# Mutating a nanobody against the competence protein TfoX

The surface of TfoX that this nanobody covers is mostly helical and largely polar. Glutamines and acidic side chains are scattered across it, with a few hydrophobic residues among them. The target sequence comes from Bacilli and may be a single domain of the protein.

Target: MKISDMKNLGAINEEKLNSVGIKSAEELQSIGTEKAYLLVKDLVDDEACLHFLYALEGAIQDIPKKDLTDQQRTELRKLYQRAK

Starting nanobody: QVQLQESGGGTVQPGGSLKLSCSAAPESTISNNYMGWFRQAPGQEREFVAGISATGGLVYYADSVKGRFTISRDNAMNAVYLQMNSVKAEDTAVYYCAAPVVALGVTSPEAYAYWGQGTQVTVSS

A model of the two together, with the target as the first chain:
Amino acid sequence: MKISDMKNLGAINEEKLNSVGIKSAEELQSIGTEKAYLLVKDLVDDEACLHFLYALEGAIQDIPKKDLTDQQRTELRKLYQRAK
Amino acid sequence: QVQLQESGGGTVQPGGSLKLSCSAAPESTISNNYMGWFRQAPGQEREFVAGISATGGLVYYADSVKGRFTISRDNAMNAVYLQMNSVKAEDTAVYYCAAPVVALGVTSPEAYAYWGQGTQVTVSS
């Protein structure tokens, strides 16, 4: 399953993830939200935002990012702040 | 807090089949969680077996079980299942279901916050 077939992730996000070696839903699940975010931020897009973190987590969970729980959002905000 | 309970373990002959279940307590809902099955053999660390997204739309298997095991879920029953087919002696272990808060690496046990107590599977010739 390619990245652009996942929820929350389109062709632009697929290009960014592919460029750091994440080419499938299986690879994204294995790497996880934090490492995928940091790889893209550090190597491709230093301006990667919190909504990209939400998009990655929702993609792995197979839900729209708007349906993330408050607990999930809180953990992702902590990760975002540590990565700044 | 999510409370998980595995069931369905037992003794099975090589080449046989067994189905494991993982249920959440009634006050807990797991329908928003990625769920994983792990196993631990004596003297070894916990090993990823299979994972399933909150909706069941995405699944992921360890290479050692791919083609033999099937993970599934029934969110109405608040449950996750592991169908084990063509079992081998190497599949002997305690099997755990687990849930993370966020999917920080679905194959890593340290990424999971909630764990069941485990159910023993023994494959004996």

Residues are numbered sequentially along each chain, without an antibody scheme. All structures and binding outcomes here are computed, and none is measured.

At the start, the binder's CDR1 meets the target's Q29, I60 and Q61. CDR2 reaches from Q61 and D62 to M1, E26 and S30, while CDR3 runs past Q29, T33 and E57 to the helix bearing Q71, Q72, E75 and L76. Each step mutates the best design so far, initially this sequence.

## 1. V102E and V106L

In the binder's CDR3, V102 rests against the target's E57, Q72, E75 and L76, and V106 lies on Q29, sharing a backbone-to-backbone hydrogen bond with it. The binder bearing V102E and V106L is predicted to engage the target far less tightly than the best design so far. No reliable pose emerges. A glutamate would probably be repelled by E57 and E75, though the leucine may share the blame.

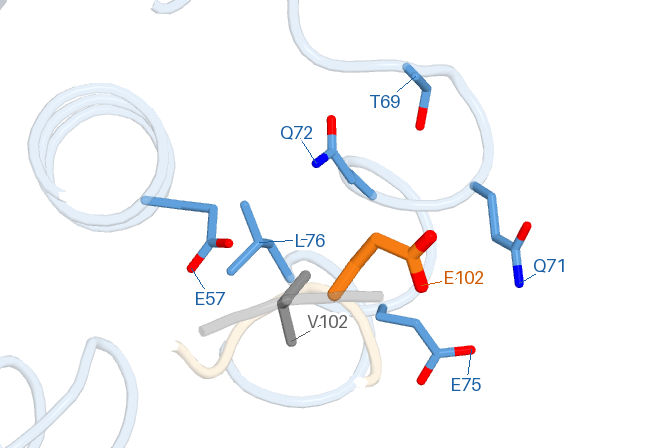
The binder's V102E near target E57, Q72, E75 and L76, with the old side chain gray, the new one orange and target residues blue. In every panel, a dashed line is a polar contact in that particular model; the description keeps to bonds found in a majority of the models.

## 2. G105P

The binder's G105, in CDR3, only grazes the target stretch from Q29 to G32. Introducing G105P loosens predicted binding sharply, and the binder's placement becomes uncertain. Glycine allows backbone angles that proline cannot adopt, so the loop may need that freedom to align its neighboring hydrogen bonds.

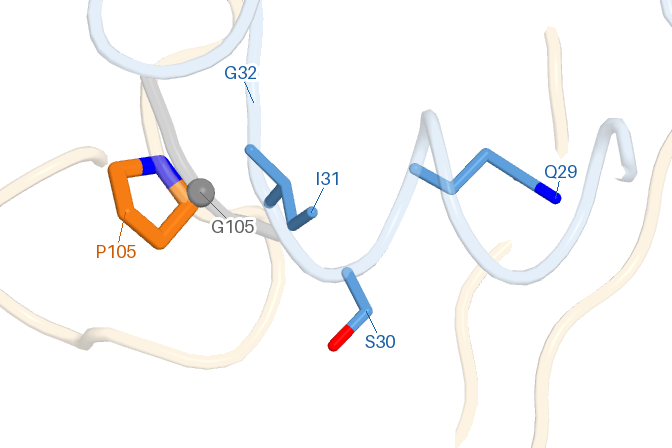
G105P beside target Q29, S30, I31 and G32.

## 3. S53W

The binder's S53, in CDR2, sits against the target's Q61. Under S53W, the modelled interface becomes much weaker, with no dependable binding geometry. The indole is probably too large for the space the serine occupies.

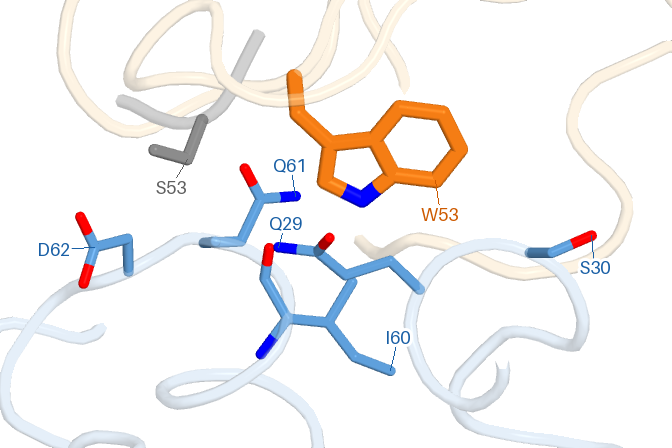
S53W with target Q29, I60, Q61 and D62.

## 4. N33H

In the binder's CDR1, N33 makes only faint contact with the target's Q61. The binder bearing N33H is expected to hold the target about as tightly as the best design so far, and the mutation is not kept. Histidine brushes Q61 just as lightly, suggesting that this peripheral position accepts either polar side chain.

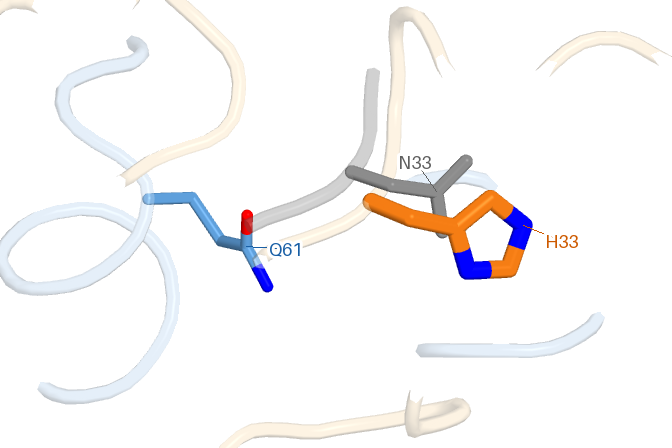
N33H next to target Q61.

## 5. S53F

The binder's S53, the CDR2 neighbor of the target's Q61, now becomes phenylalanine. This mutation greatly loosens computed binding and leaves no trustworthy pose. Two aromatic rings give the same result here, which points to a shortage of room.

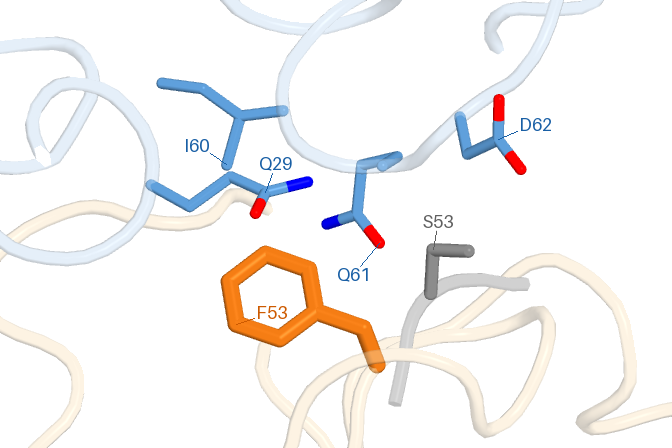
S53F among target Q29, I60, Q61 and D62.

## 6. Y34F

The binder's Y34, in CDR1, lies against the target's Q29 and I60. Its side chain hydrogen-bonds to Q29, and its backbone to Q61. Under Y34F, the predicted interface becomes far weaker, and the binder finds no clear position. Only the hydroxyl is removed, so its bond to Q29 is likely an important anchor.

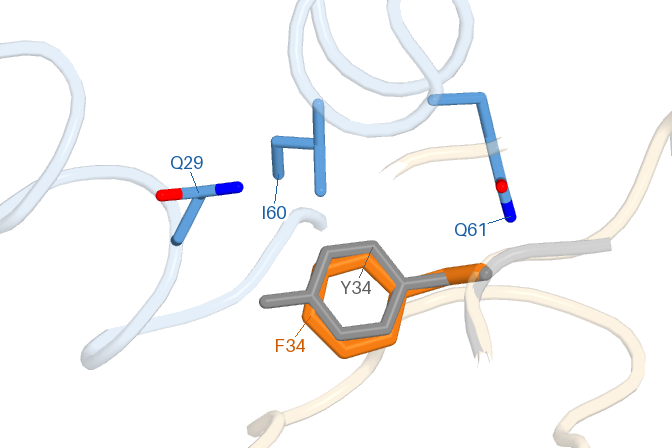
Y34F facing target Q29, I60 and Q61.

## 7. V102F

Phenylalanine replaces the binder's V102, which touches the target's E57, Q72, E75 and L76. The binder bearing V102F is predicted to engage the target less tightly than the best design so far. The ring keeps three of these partners but loses Q72. The binder's Y34 also stops resting on target Q29 and I60, and its S53 leaves Q61. New contacts from binder G57 to target D62 and binder L58 to target Q29 evidently do not compensate. The rigid ring may fit only by shifting the other loops.

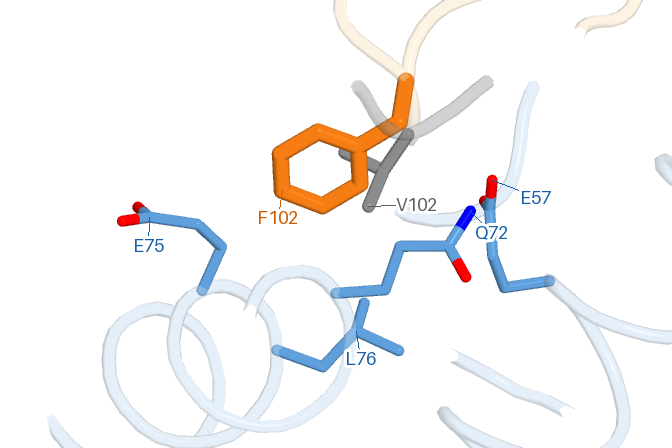
V102F against target E57, Q72, E75 and L76.

## 8. Y60Q and G105W

The binder's Y60, in CDR2, covers the target's E26 and S30, while its G105 skims Q29 through G32. Together, Y60Q and G105W loosen modelled binding severely, and no convincing complex forms. Either the loss of a broad aromatic surface or the added bulk at the glycine could be responsible.

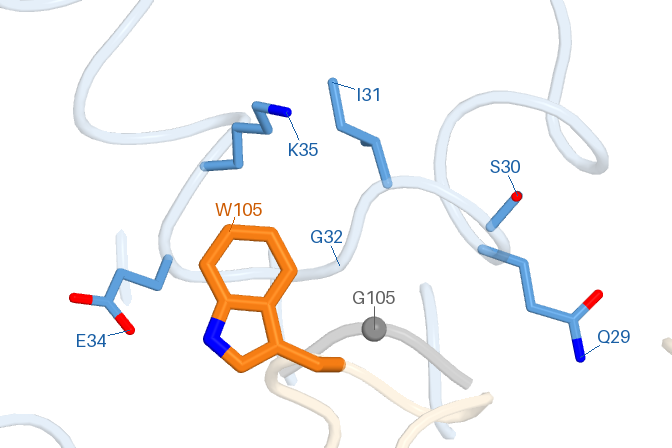
G105W near target Q29 to G32, E34 and K35.

## 9. Y34T

Threonine replaces the binder's Y34, which contacts the target's Q29, I60 and Q61. Under Y34T, the interface is expected to become much weaker, with the pose unresolved. Threonine has a hydroxyl but is probably too short to deliver it to Q29. Taken with Y34F, this suggests that the site needs both tyrosine's reach and its polar tip.

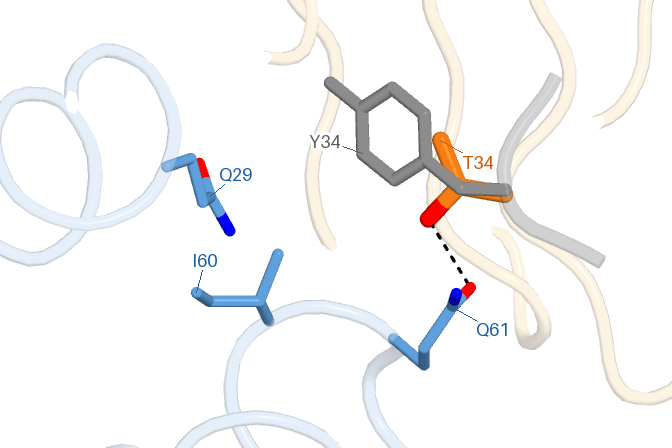
Y34T with target Q29, I60 and Q61.

## 10. L58Y and V102Y

The binder's L58, in CDR2, nestles against the target's M1, I60 and D62, and its V102 meets E57, Q72, E75 and L76. The binder bearing L58Y and V102Y engages the target far less tightly in the prediction, with no credible placement. Tyrosine at 102 may crowd the site as phenylalanine seems to, but its effect cannot be separated from that of L58Y.

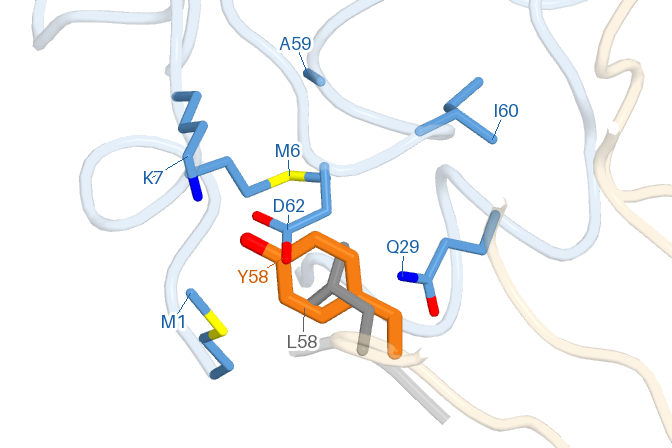
L58Y near target M1, M6, I60 and D62.

## 11. L58H and Y60S

Both mutations fall in the binder's CDR2, where L58 touches the target's M1, I60 and D62, and Y60 touches E26 and S30. The pair loosens computed binding drastically and yields no reliable arrangement. Histidine brings polarity to a partly hydrophobic patch, and serine gives up the tyrosine's ring, so both are plausible causes.

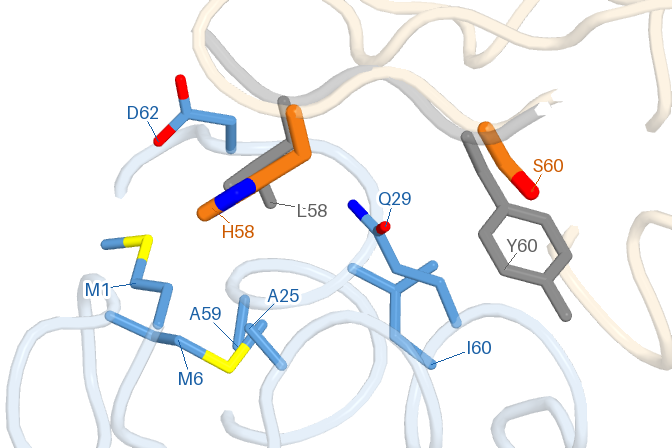
L58H and Y60S, with target M1, A25, Q29, I60 and D62.

## 12. Y114F

Late in the binder's CDR3, Y114 just reaches the target's Q71. Under Y114F, the predicted interface becomes neither stronger nor weaker, and the tyrosine stays. Phenylalanine makes the same glancing contact, so this hydroxyl appears to contribute little.

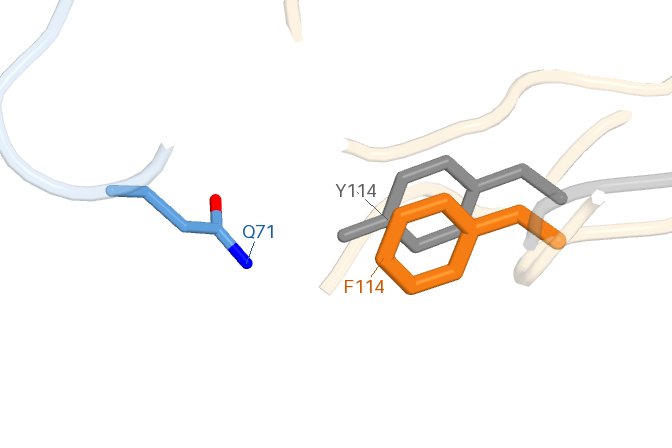
Y114F beside target Q71.

## 13. V102L

Leucine replaces the binder's V102 among the target's E57, Q72, E75 and L76. The binder bearing V102L is predicted to engage the target far more tightly, and it becomes the best design so far. Leucine keeps the same partners. Next door, the binder's A103 adds a hydrogen bond from its backbone to target T33, while binder S53 loses contact with target Q61. Slightly longer than valine and more flexible than a ring, leucine probably fills the space by L76 without adding a charge between the glutamates.

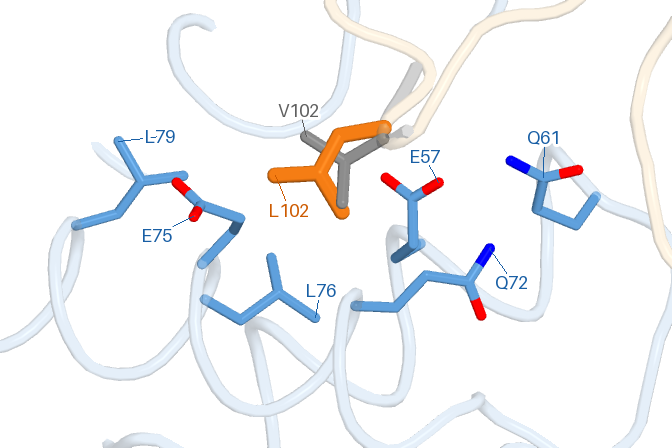
V102L surrounded by target E57, Q72, E75, L76 and L79.

## 14. T107D

The binder's T107, in CDR3, has no lasting contact with the target. Added to the leucine design, T107D tightens predicted binding and is carried forward. The aspartate rests against the target's S30 and hydrogen-bonds to it, and the binder's S53 gains a hydrogen bond to target D62. A carboxylate is a good acceptor for a serine hydroxyl, which likely explains the gain.

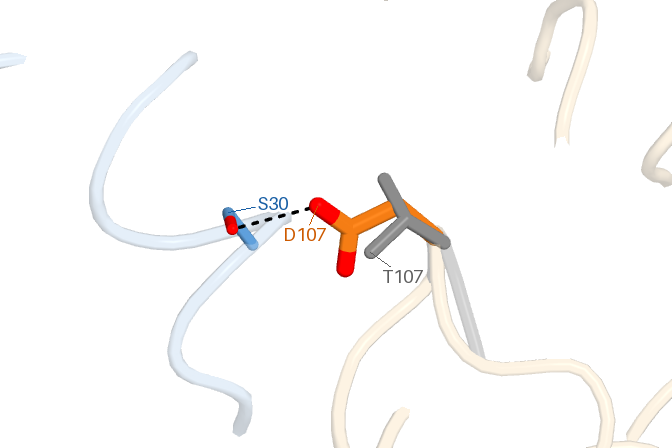
T107D next to target S30.

## 15. G57R and V59T

In the binder's CDR2, G57 lightly touches the target's D62, and V59 grazes E26 and Q29. Under G57R and V59T, the modelled interface becomes stronger, and both join the best design so far. The arginine forms a salt bridge with target D62, lies against M1 and hydrogen-bonds to the backbone of D5, although it also approaches the like-charged K7. The threonine only skims Q29, and binder S53 loses its bond to D62. The new contacts center on the arginine, but neither mutation is tested alone, so the credit belongs to the pair.

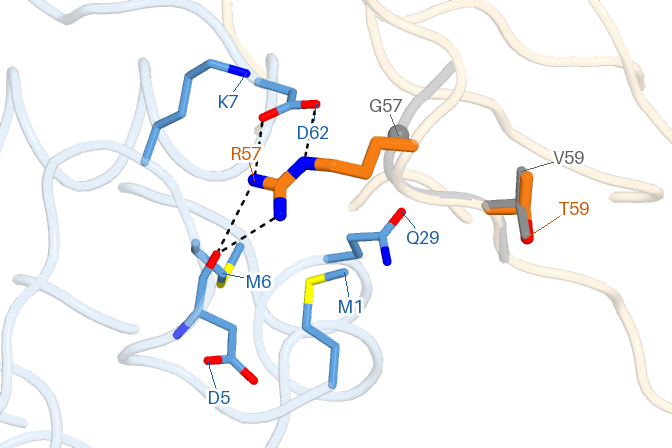
G57R and V59T, with target M1, D5, K7, Q29 and D62.

## 16. N33D and L104V

The binder's N33 brushes the target's Q61, and its L104, in CDR3, loosely borders I31 through E34 and L79. The binder bearing N33D and L104V is expected to engage the target far less tightly than the best design so far. The aspartate still grazes Q61, while the valine no longer reaches target T33 or L79. Binder A54 loses its backbone bond with target Q61, binder V101 leaves Q71, and binder L58 trades I60 for D62. Extra negative charge or a shorter side chain could unsettle the loops, but the faint direct contacts do not explain so large a loss.

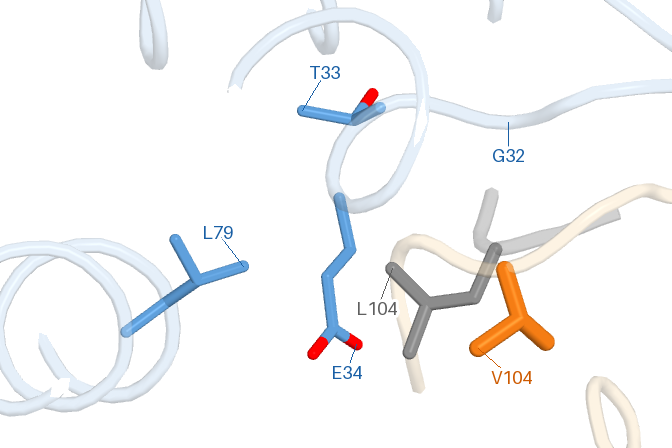
L104V near target G32, T33, E34 and L79.

## 17. V101K

The binder's V101, in CDR3, lies against the target's Q71 and Q72, and its backbone hydrogen-bonds to Q72. The V101K mutation loosens predicted binding and is not kept. Lysine makes only slight contact with the glutamines, loses the hydrogen bond and forms no salt bridge with nearby E75. Binder R57 also leaves target M1, while binder N32 picks up target T69 and Q72 and binder S53 returns to Q61. A compact valine apparently seats the loop better than a long, charged chain.

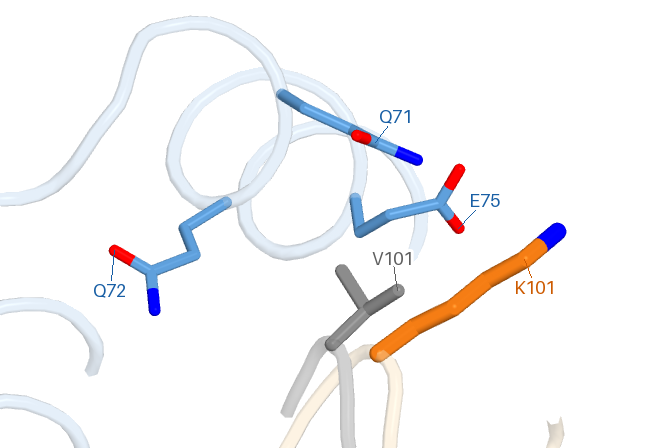
V101K alongside target Q71, Q72 and E75.

## The resulting design

The best design overall comes from step 15 and carries G57R, V59T, V102L and T107D. It is predicted to bind far more tightly than the starting nanobody, with a confidently modelled interface.

Final sequence: QVQLQESGGGTVQPGGSLKLSCSAAPESTISNNYMGWFRQAPGQEREFVAGISATGRLTYYADSVKGRFTISRDNAMNAVYLQMNSVKAEDTAVYYCAAPVLALGVDSPEAYAYWGQGTQVTVSS

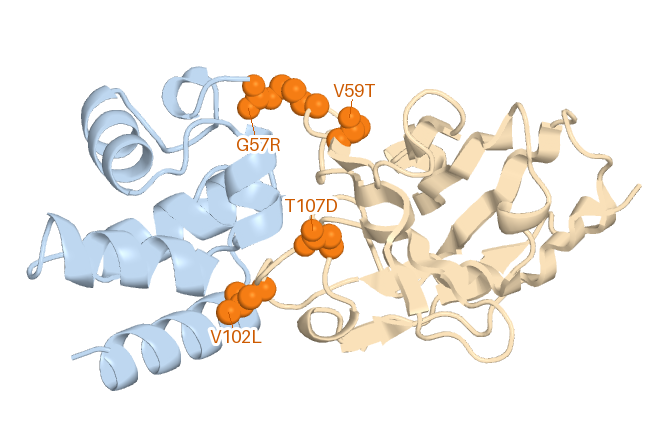
The final complex, with the target pale blue, the binder pale orange and the side chains that differ from the start as orange spheres.

## What this target wants from a binder

The predictions favor tyrosine at binder position 34, bonded to target Q29, and leucine at 102, set among target E57, Q72, E75 and L76. They also favor a compact valine at 101. Backbone hydrogen bonds from binder A54, V101, A103 and V106 fasten the loops to the target. Binder L58 and Y60 supply hydrophobic and aromatic contact and seem worth keeping, although they are changed only in paired mutations.

Around that core, the predictions favor polar side chains with specific partners: aspartate at binder position 107 for target S30, and arginine at 57, tested together with threonine at 59, alongside binder T55 at target D62.

They disfavor aromatic rings at binder positions 53 and 102, proline at 105, lysine at 101 and any trimming of Y34. Paired mutations also cast doubt on glutamate at 102, tryptophan at 105 and the combination of N33D with L104V. Conservative swaps at the rim, such as N33H and Y114F, leave predicted binding about the same.